Nanobody variants against tubulin-specific chaperone A

The target is tubulin-specific chaperone A from Mucorales: MPMAPDLQHIHEQLMEIAKETKAVSQKQYSADDIRQLQNKLHHIDEKYQEGIIEDKDPNNLEDDPYEHQGQAQIASELDQVHQTLHQMLARVG

The starting nanobody, numbered sequentially along its chain: QLQLVESGGGLVQPGGSLRLSCEASGFTVGLNSMAWYRQAPGKQRELVAFIFPGGAIGYADSVKGRFTISRDNAKNTVYLQMNSLRPEDTAIYYCAKFSGWFLPREEPYWGKGTPVTVSS

The predicted pose of the binder on its target:
Amino acid sequence: MPMAPDLQHIHEQLMEIAKETKAVSQKQYSADDIRQLQNKLHHIDEKYQEGIIEDKDPNNLEDDPYEHQGQAQIASELDQVHQTLHQMLARVG
Amino acid sequence: QLQLVESGGGLVQPGGSLRLSCEASGFTVGLNSMAWYRQAPGKQRELVAFIFPGGAIGYADSVKGRFTISRDNAKNTVYLQMNSLRPEDTAIYYCAKFSGWFLPREEPYWGKGTPVTVSS
Repeated sequence: MPMAPDLQHIHEQLMEIAKETKAVSQKQYSADDIRQLQNKLHHIDEKYQEGIIEDKDPNNLEDDPYEHQGQAQIASELDQVHQTLHQMLARVG
Repeated sequence: QLQLVESGGGLVQPGGSLRLSCEASGFTVGLNSMAWYRQAPGKQRELVAFIFPGGAIGYADSVKGRFTISRDNAKNTVYLQMNSLRPEDTAIYYCAKFSGWFLPREEPYWGKGTPVTVSS
């Protein structure tokens, strides 16, 4: 899957957070454990939203499918990790 | 400036359908979590449906199978299709915007609300 270098770095950071989330989910965890994971994930949210990924050229008629594909993949991965954290938070207490 | 403008509410018979719209300005709908909440008189505002930036969707158990959230990023608009409406669905429905992926503990930006009444 061809992904722009900036997106690949974001993907790798996100996969580390996803792995940590899974490890924490298998233990007795607290709301503070979830908050720490959410804070790490928030940095990725900011990179995605602030347009590291929105490098557009409106004059490029072959709008880069790598950027669109990588953007959708990152968004889907962020959805999954956030949803897992929200489910974990709902089980605390 | 941020704005959320809901529309599509009204009076409908039980078993009927309504489609709510939430037109947003001042931010990009597709880059933020969007949700529909409702508040019946004397009750707390409750989550009905949400959509994450990546497209993942969730529903309250009370509306699963009857309601569908969707969005149109080109129109910067979020929808709630409500089918098989019941009197207990009567409420003011609010569109809500969260920054990015934060939902349960973040205070959202609220729309003005659109009233829905389900009655014979």

All structures and changes in binding described here are predicted, not measured.

The first variant carries p.Leu103Ile in the binder's CDR3, where Leu103 only grazes target His86. The predicted outcome is a more stable complex, and this variant becomes the working design. Ile103 rests against target Gln38, and binder Arg105 gains hydrogen bonds to target Gln38 and Asn39. Moving the side chain's branch closer to the backbone may settle this version of the loop within reach of those two amides.

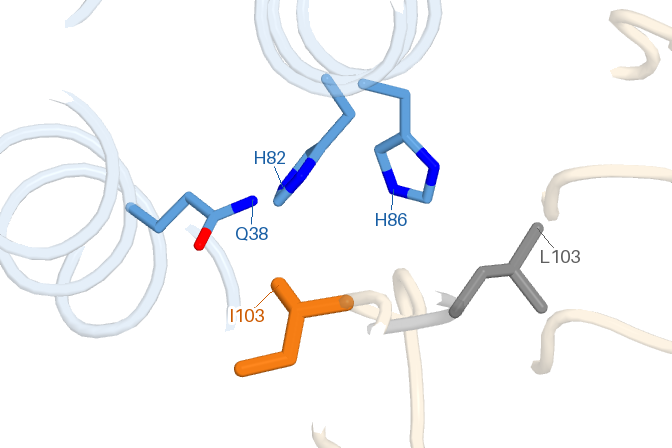
The p.Leu103Ile replacement, with the old side chain in gray, the new one in orange, and target Gln38, His82 and His86 in blue. Throughout, dashed lines are the polar contacts of just the one model drawn; some don't hold up in repeat predictions, and the text doesn't count them.

The next variant combines p.Leu31Tyr, p.Phe50Ile and p.Gly54Lys. In CDR1, Leu31 makes a backbone hydrogen bond to target Gln49 and lies against target Ile52 and Pro65. In CDR2, Phe50 brushes target Gln83 and the Gly54 backbone bonds to target Asp79. Basically, the combination pushes predicted binding far downward. No reliable bound structure emerges. The larger side chains at 31 and 54 may crowd close backbone contacts, but the three effects cannot be separated.

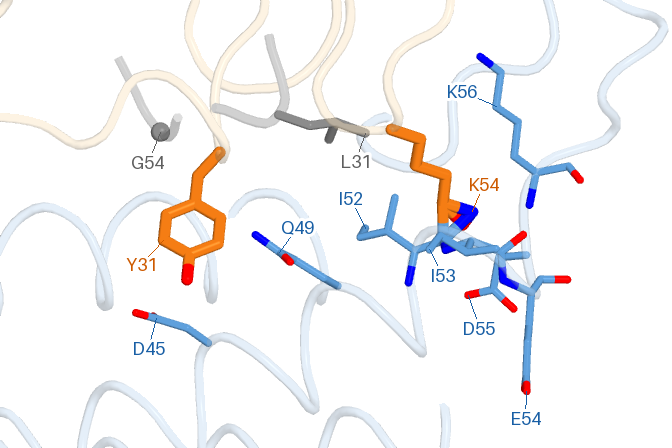
The p.Leu31Tyr and p.Gly54Lys replacements, with target residues including Asp45, Gln49 and Ile52.

Another variant joins p.Gly30Ser, p.Leu31Ile and p.Arg105Asp. The Gly30 backbone bonds to target Tyr66, Leu31 meets target Gln49, Ile52 and Pro65, and Arg105 bonds to target Gln38 and Asn39. Together the replacements greatly weaken predicted binding, and the binder cannot be placed with confidence. Aspartate is short and lacks arginine's hydrogen bond donors, which is a plausible cause, although the CDR1 changes may contribute.

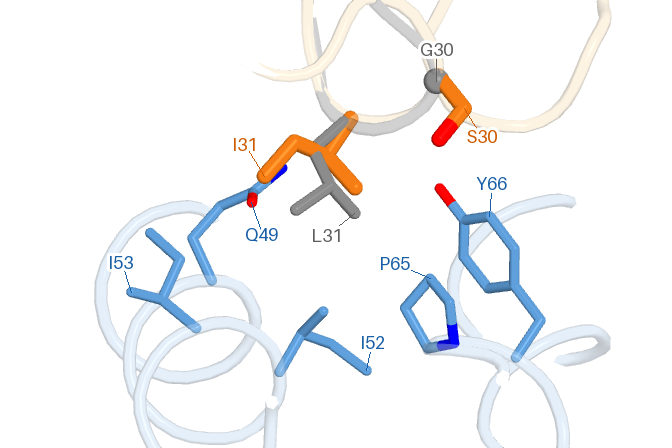
The p.Leu31Ile and p.Gly30Ser replacements laid onto the working design's pose, near target Gln49, Ile52, Pro65 and Tyr66.

The single replacement p.Phe52Ser changes a CDR2 ring that lies across target Asp79, His82 and Gln83. Benchmarked against the working design, this variant ranks far lower for predicted binding. Its position on the target is uncertain. A small hydroxyl side chain probably cannot cover the stretch of helix that the broad phenyl ring does.

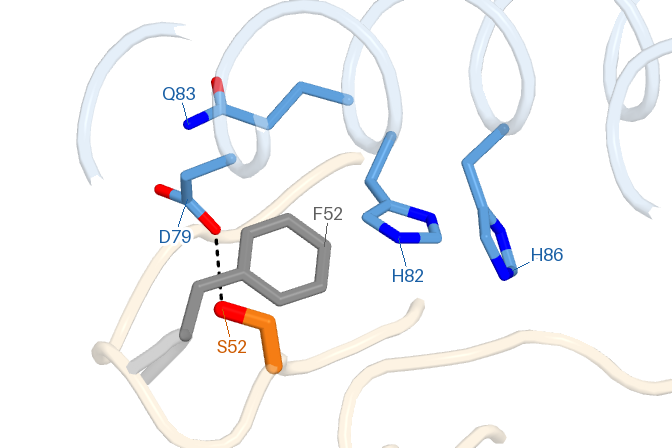
The p.Phe52Ser replacement, with target Asp79, His82, Gln83 and His86.

In CDR3, p.Trp101Phe, p.Phe102Ile and p.Arg105Leu come together. Trp101 sits among target Asp45, Tyr48, Ala75, Leu78 and His82 and hydrogen bonds to target Asp79. Phe102 meets target His86 through packing and a backbone bond, while Arg105 bonds to target Gln38 and Asn39. The binder with these replacements is a far weaker predicted hit than the working design. It has no dependable bound structure. Lost side-chain hydrogen bonding at 101 and 105 could account for this, but no replacement is isolated.

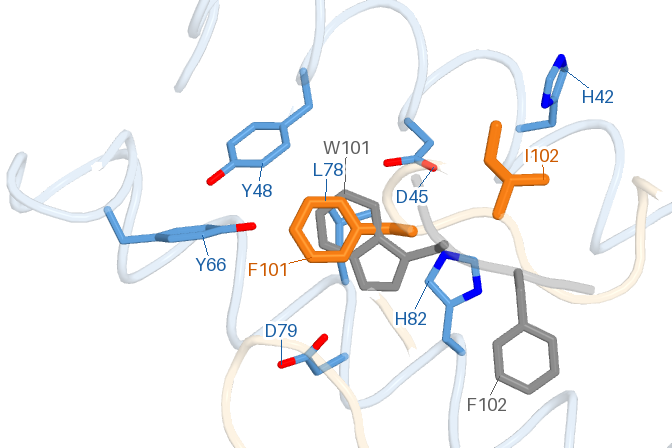
The p.Trp101Phe and p.Phe102Ile replacements, with target residues including His42, Tyr48, Asp79 and His82.

Next, p.Gly30Ser appears alone, at the glycine whose backbone bonds to target Tyr66. The computed binding call is essentially no change, and the working design keeps Gly30. Ser30 has no lasting contact with the target, and binder Arg105 loses its bond to target Gln38. Neither lost bond seems essential here, and the result suggests that the earlier drop with Ser30 owes more to its companion replacements.

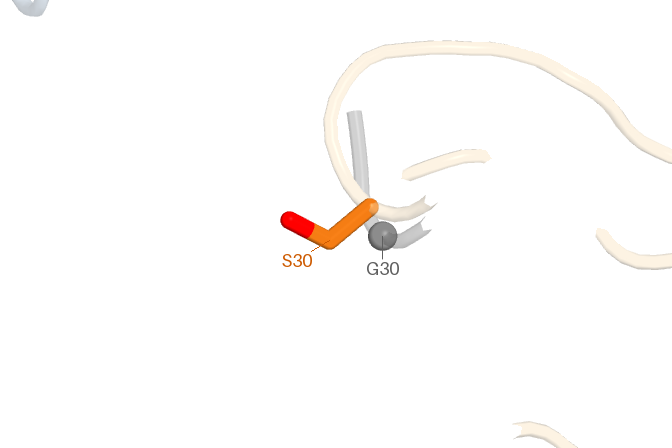
The p.Gly30Ser replacement, with no target residue close enough to be drawn.

The following variant carries p.Gly54Asn, p.Gly55His and p.Arg105Glu. Both glycines bond through their backbones to target Asp79, and Arg105 reaches target Gln38 and Asn39. The predicted outcome is a strongly destabilized complex, with no trustworthy set of contacts. Glycine permits tight turns and a close approach, so side chains may distort CDR2 around target Asp79. The charge reversal at 105 is an equally possible cause.

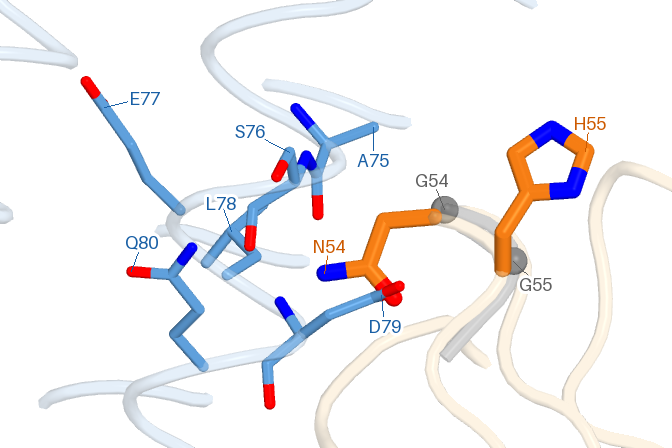
The p.Gly54Asn and p.Gly55His replacements laid onto the working design's pose, beside target Ala75 through Gln80.

With p.Pro104Leu, the change falls on a CDR3 proline that leans on target His86 and Leu89. Basically, it pushes predicted binding downward and is not kept. Leu104 touches the same two residues, but its neighbors shift: binder Phe102 trades its packing and backbone bond at target His86 for contact with target His42, and binder Ile103 leaves target Gln38. Proline's rigidity may help hold this particular loop sequence in place.

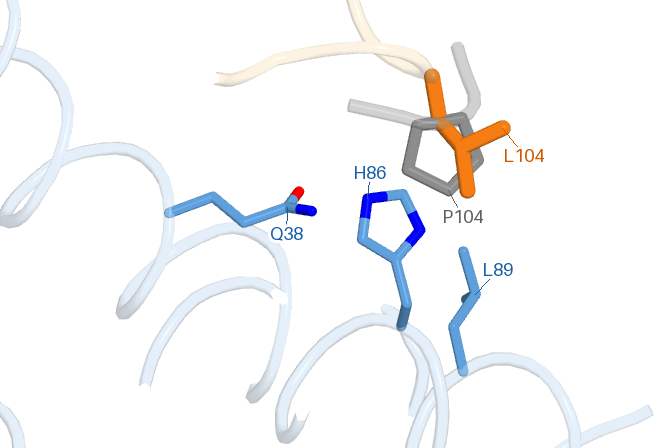
The p.Pro104Leu replacement, with target Gln38, His86 and Leu89.

The replacement p.Phe102Leu alters the residue that both lies against target His86 and bonds to it through the backbone. It improves predicted binding and joins Ile103 in the working design. Leu102 settles against target His42, the backbone of binder Ile103 takes over the bond to target His86, and binder Arg105 replaces Ile103 in packing against target Gln38. Binder Pro104 loses its packing with target His86 and Leu89. The smaller leucine seems to allow a better arrangement of the whole loop, despite the contacts given up.

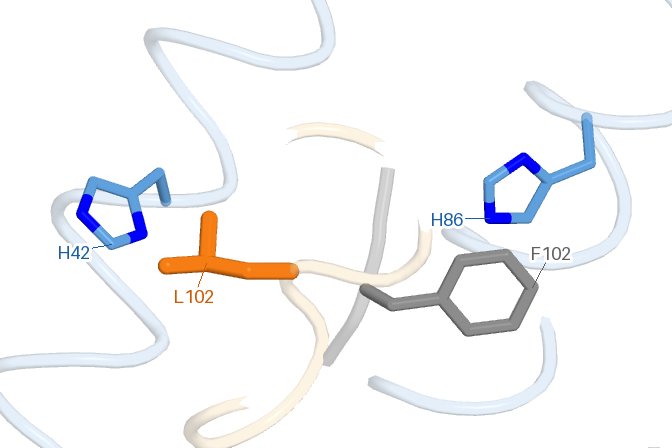
The p.Phe102Leu replacement, with target His42 and His86.

The next variant combines p.Gly30Ser, p.Ile103Leu and p.Pro104Leu. At this stage Gly30 has no persistent target contact, the Ile103 backbone bonds to target His86, and Pro104 only skims that histidine. Benchmarked against the working design, the variant ranks higher for predicted binding, and all three replacements are carried forward. Ser30 still has no steady partner, Leu103 keeps the backbone bond, and Leu104 now packs against target His86.

That added packing may help, but no single replacement can take the credit. Earlier predictions favor isoleucine at 103 and proline at 104, both beside Phe102. The preferences at these positions therefore appear to depend on the surrounding sequence, perhaps on Leu102.

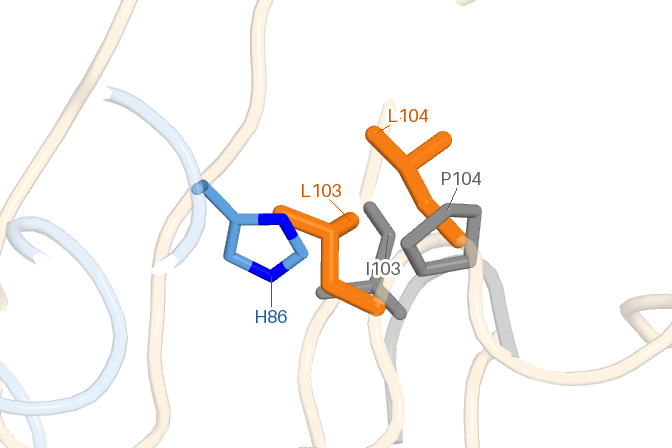
The p.Ile103Leu and p.Pro104Leu replacements, with target His86.

In CDR2, p.Phe50Met, p.Gly54Lys and p.Ile57Phe are made together. Phe50 lightly touches target Gln83, while the backbones of Gly54 and Ile57 bond to target Asp79 and Gln83, respectively. This binder is a far weaker predicted hit than the working design, and its placement is unresolved. Lysine might seem a natural partner for aspartate, yet both variants containing Lys54 fare badly. There may be too little room for it, although it is never tested alone.

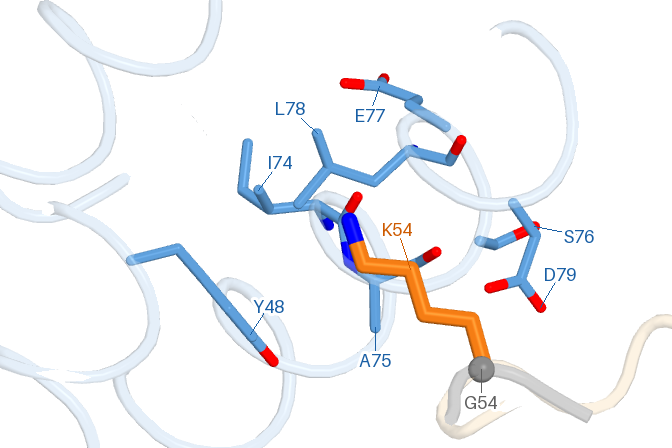
The p.Gly54Lys replacement laid onto the working design's pose, with target residues including Tyr48, Ala75, Ser76 and Asp79.

On its own, p.Ile57Asn puts a polar side chain on the residue whose backbone bonds to target Gln83. The computed binding call is about the same, and Ile57 stays. Asn57 preserves the bond. A contact made by the main chain probably explains why this swap is tolerated, though that tolerance need not extend to a bulky phenylalanine.

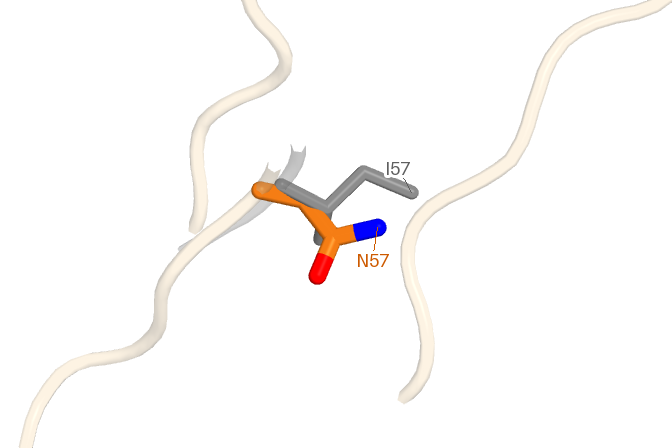
The p.Ile57Asn replacement, with no target residue near enough to be shown.

The replacement p.Trp101Thr changes the tryptophan that now contacts target Asp45, Tyr48, Gln49, Ala75, Leu78 and His82 and bonds to target Asp79. The predicted outcome is a much less stable complex, for which no convincing structure is found. Threonine can donate a hydrogen bond, but it is probably too short to reach that aspartate or fill the space between the helices.

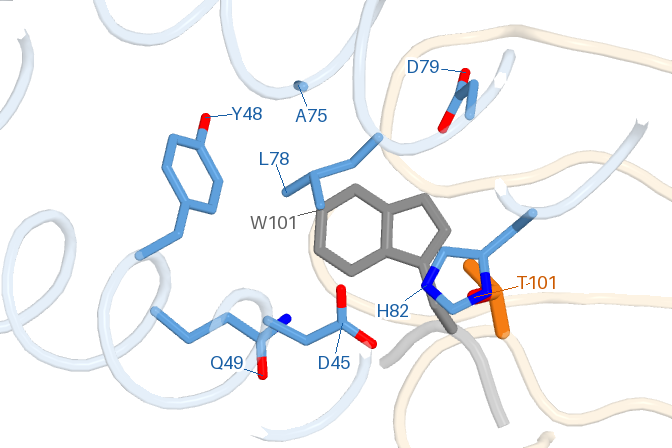
The p.Trp101Thr replacement laid onto the working design's pose, among target residues including Tyr48, Leu78, Asp79 and His82.

Another variant brings together p.Phe50Gln, p.Pro53His and p.Trp101Ser. Phe50 and Pro53 make only glancing contact with target Gln83 and Asp79, respectively, while Trp101 occupies its site between the target helices. Basically, these replacements push predicted binding steeply downward, leaving no clear bound arrangement. Losing the indole ring could be enough, judging by the threonine variant, but the CDR2 replacements may add to the damage.

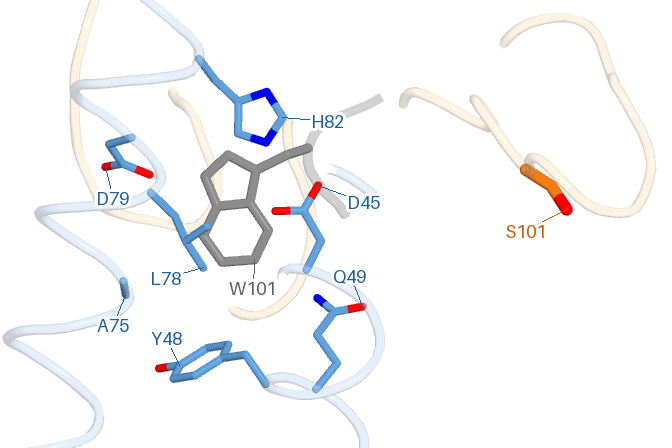
The p.Trp101Ser replacement laid onto the working design's pose, with target residues including Asp45, Tyr48 and Asp79.

With p.Arg105Trp, an aromatic ring replaces the arginine that lies along target Gln38 and bonds both to its backbone and to target Asn39. The replacement sharply weakens predicted binding, and no new contacts can be assigned reliably. A rigid indole with one donor probably cannot imitate a flexible chain tipped with several. This single change also makes position 105 a stronger suspect in the combinations containing aspartate, leucine or glutamate there.

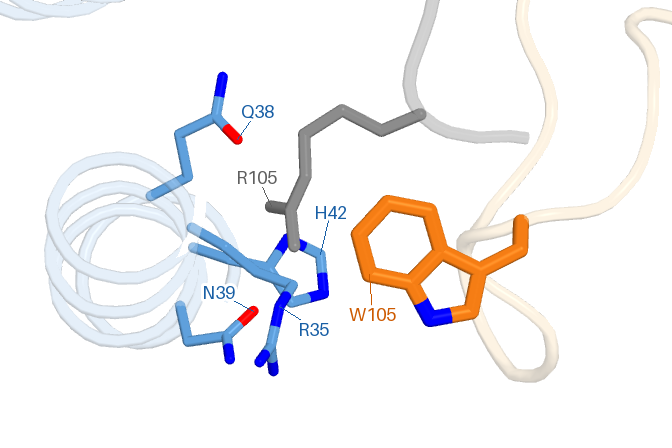
The p.Arg105Trp replacement laid onto the working design's pose, with target Arg35, Gln38, Asn39 and His42.

The replacement p.Trp101Arg puts a long, positive side chain where the indole bonds to target Asp79 and meets target Asp45, Tyr48, Leu78 and their neighbors. Benchmarked against the working design, the variant ranks far lower for predicted binding. It yields no well-defined complex. Despite the two nearby aspartates, charge apparently cannot substitute for a broad, largely nonpolar ring.

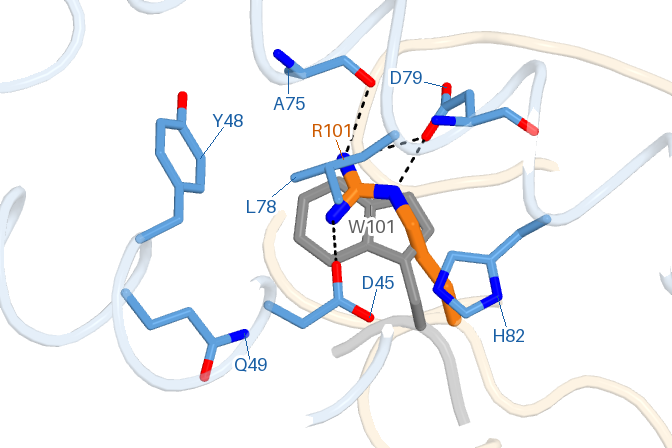
The p.Trp101Arg replacement, with target residues including Asp45, Tyr48, Leu78 and Asp79.

The best design overall differs from the start by p.Gly30Ser, p.Phe102Leu and p.Pro104Leu, with position 103 back at leucine. It ranks far above the start for predicted binding, and its modelled interface is moderately confident.

Its sequence is: QLQLVESGGGLVQPGGSLRLSCEASGFTVSLNSMAWYRQAPGKQRELVAFIFPGGAIGYADSVKGRFTISRDNAKNTVYLQMNSLRPEDTAIYYCAKFSGWLLLREEPYWGKGTPVTVSS

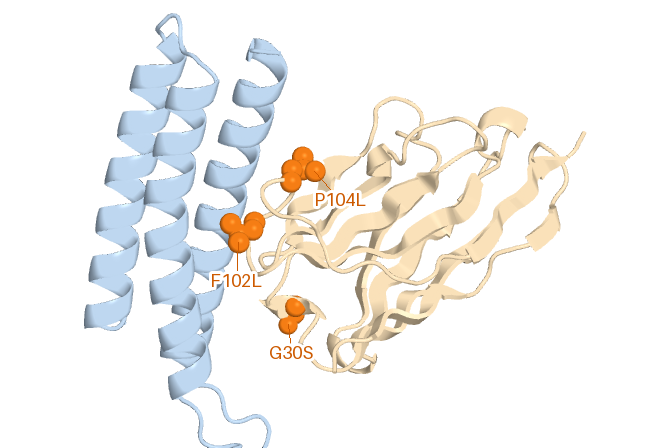
The whole final complex, with the target in pale blue, the binder in pale orange and the side chains that differ from the start as orange spheres.

Against this helical surface, the predictions favor three binder side chains, each supported by single replacements. Trp101 supplies a large ring between the helices and a hydrogen bond to target Asp79. Phe52 covers target Asp79, His82 and Gln83, and Arg105 offers reach and donors to target Gln38 and Asn39. The predictions also favor keeping binder Leu31, Gly54 and Gly55, whose backbones bond to the target, though that evidence comes only from combined replacements.

The predicted gains center on binder positions 102 to 104, best judged as a unit, where three leucines provide packing against target His42 and His86 and a backbone bond to the latter. Serine at 30 and asparagine at 57 are tolerated. The predictions disfavor a small polar residue at 52 or 101, arginine at 101, tryptophan at 105 and, less certainly, acidic residues at 105 or added bulk at 54 and 55.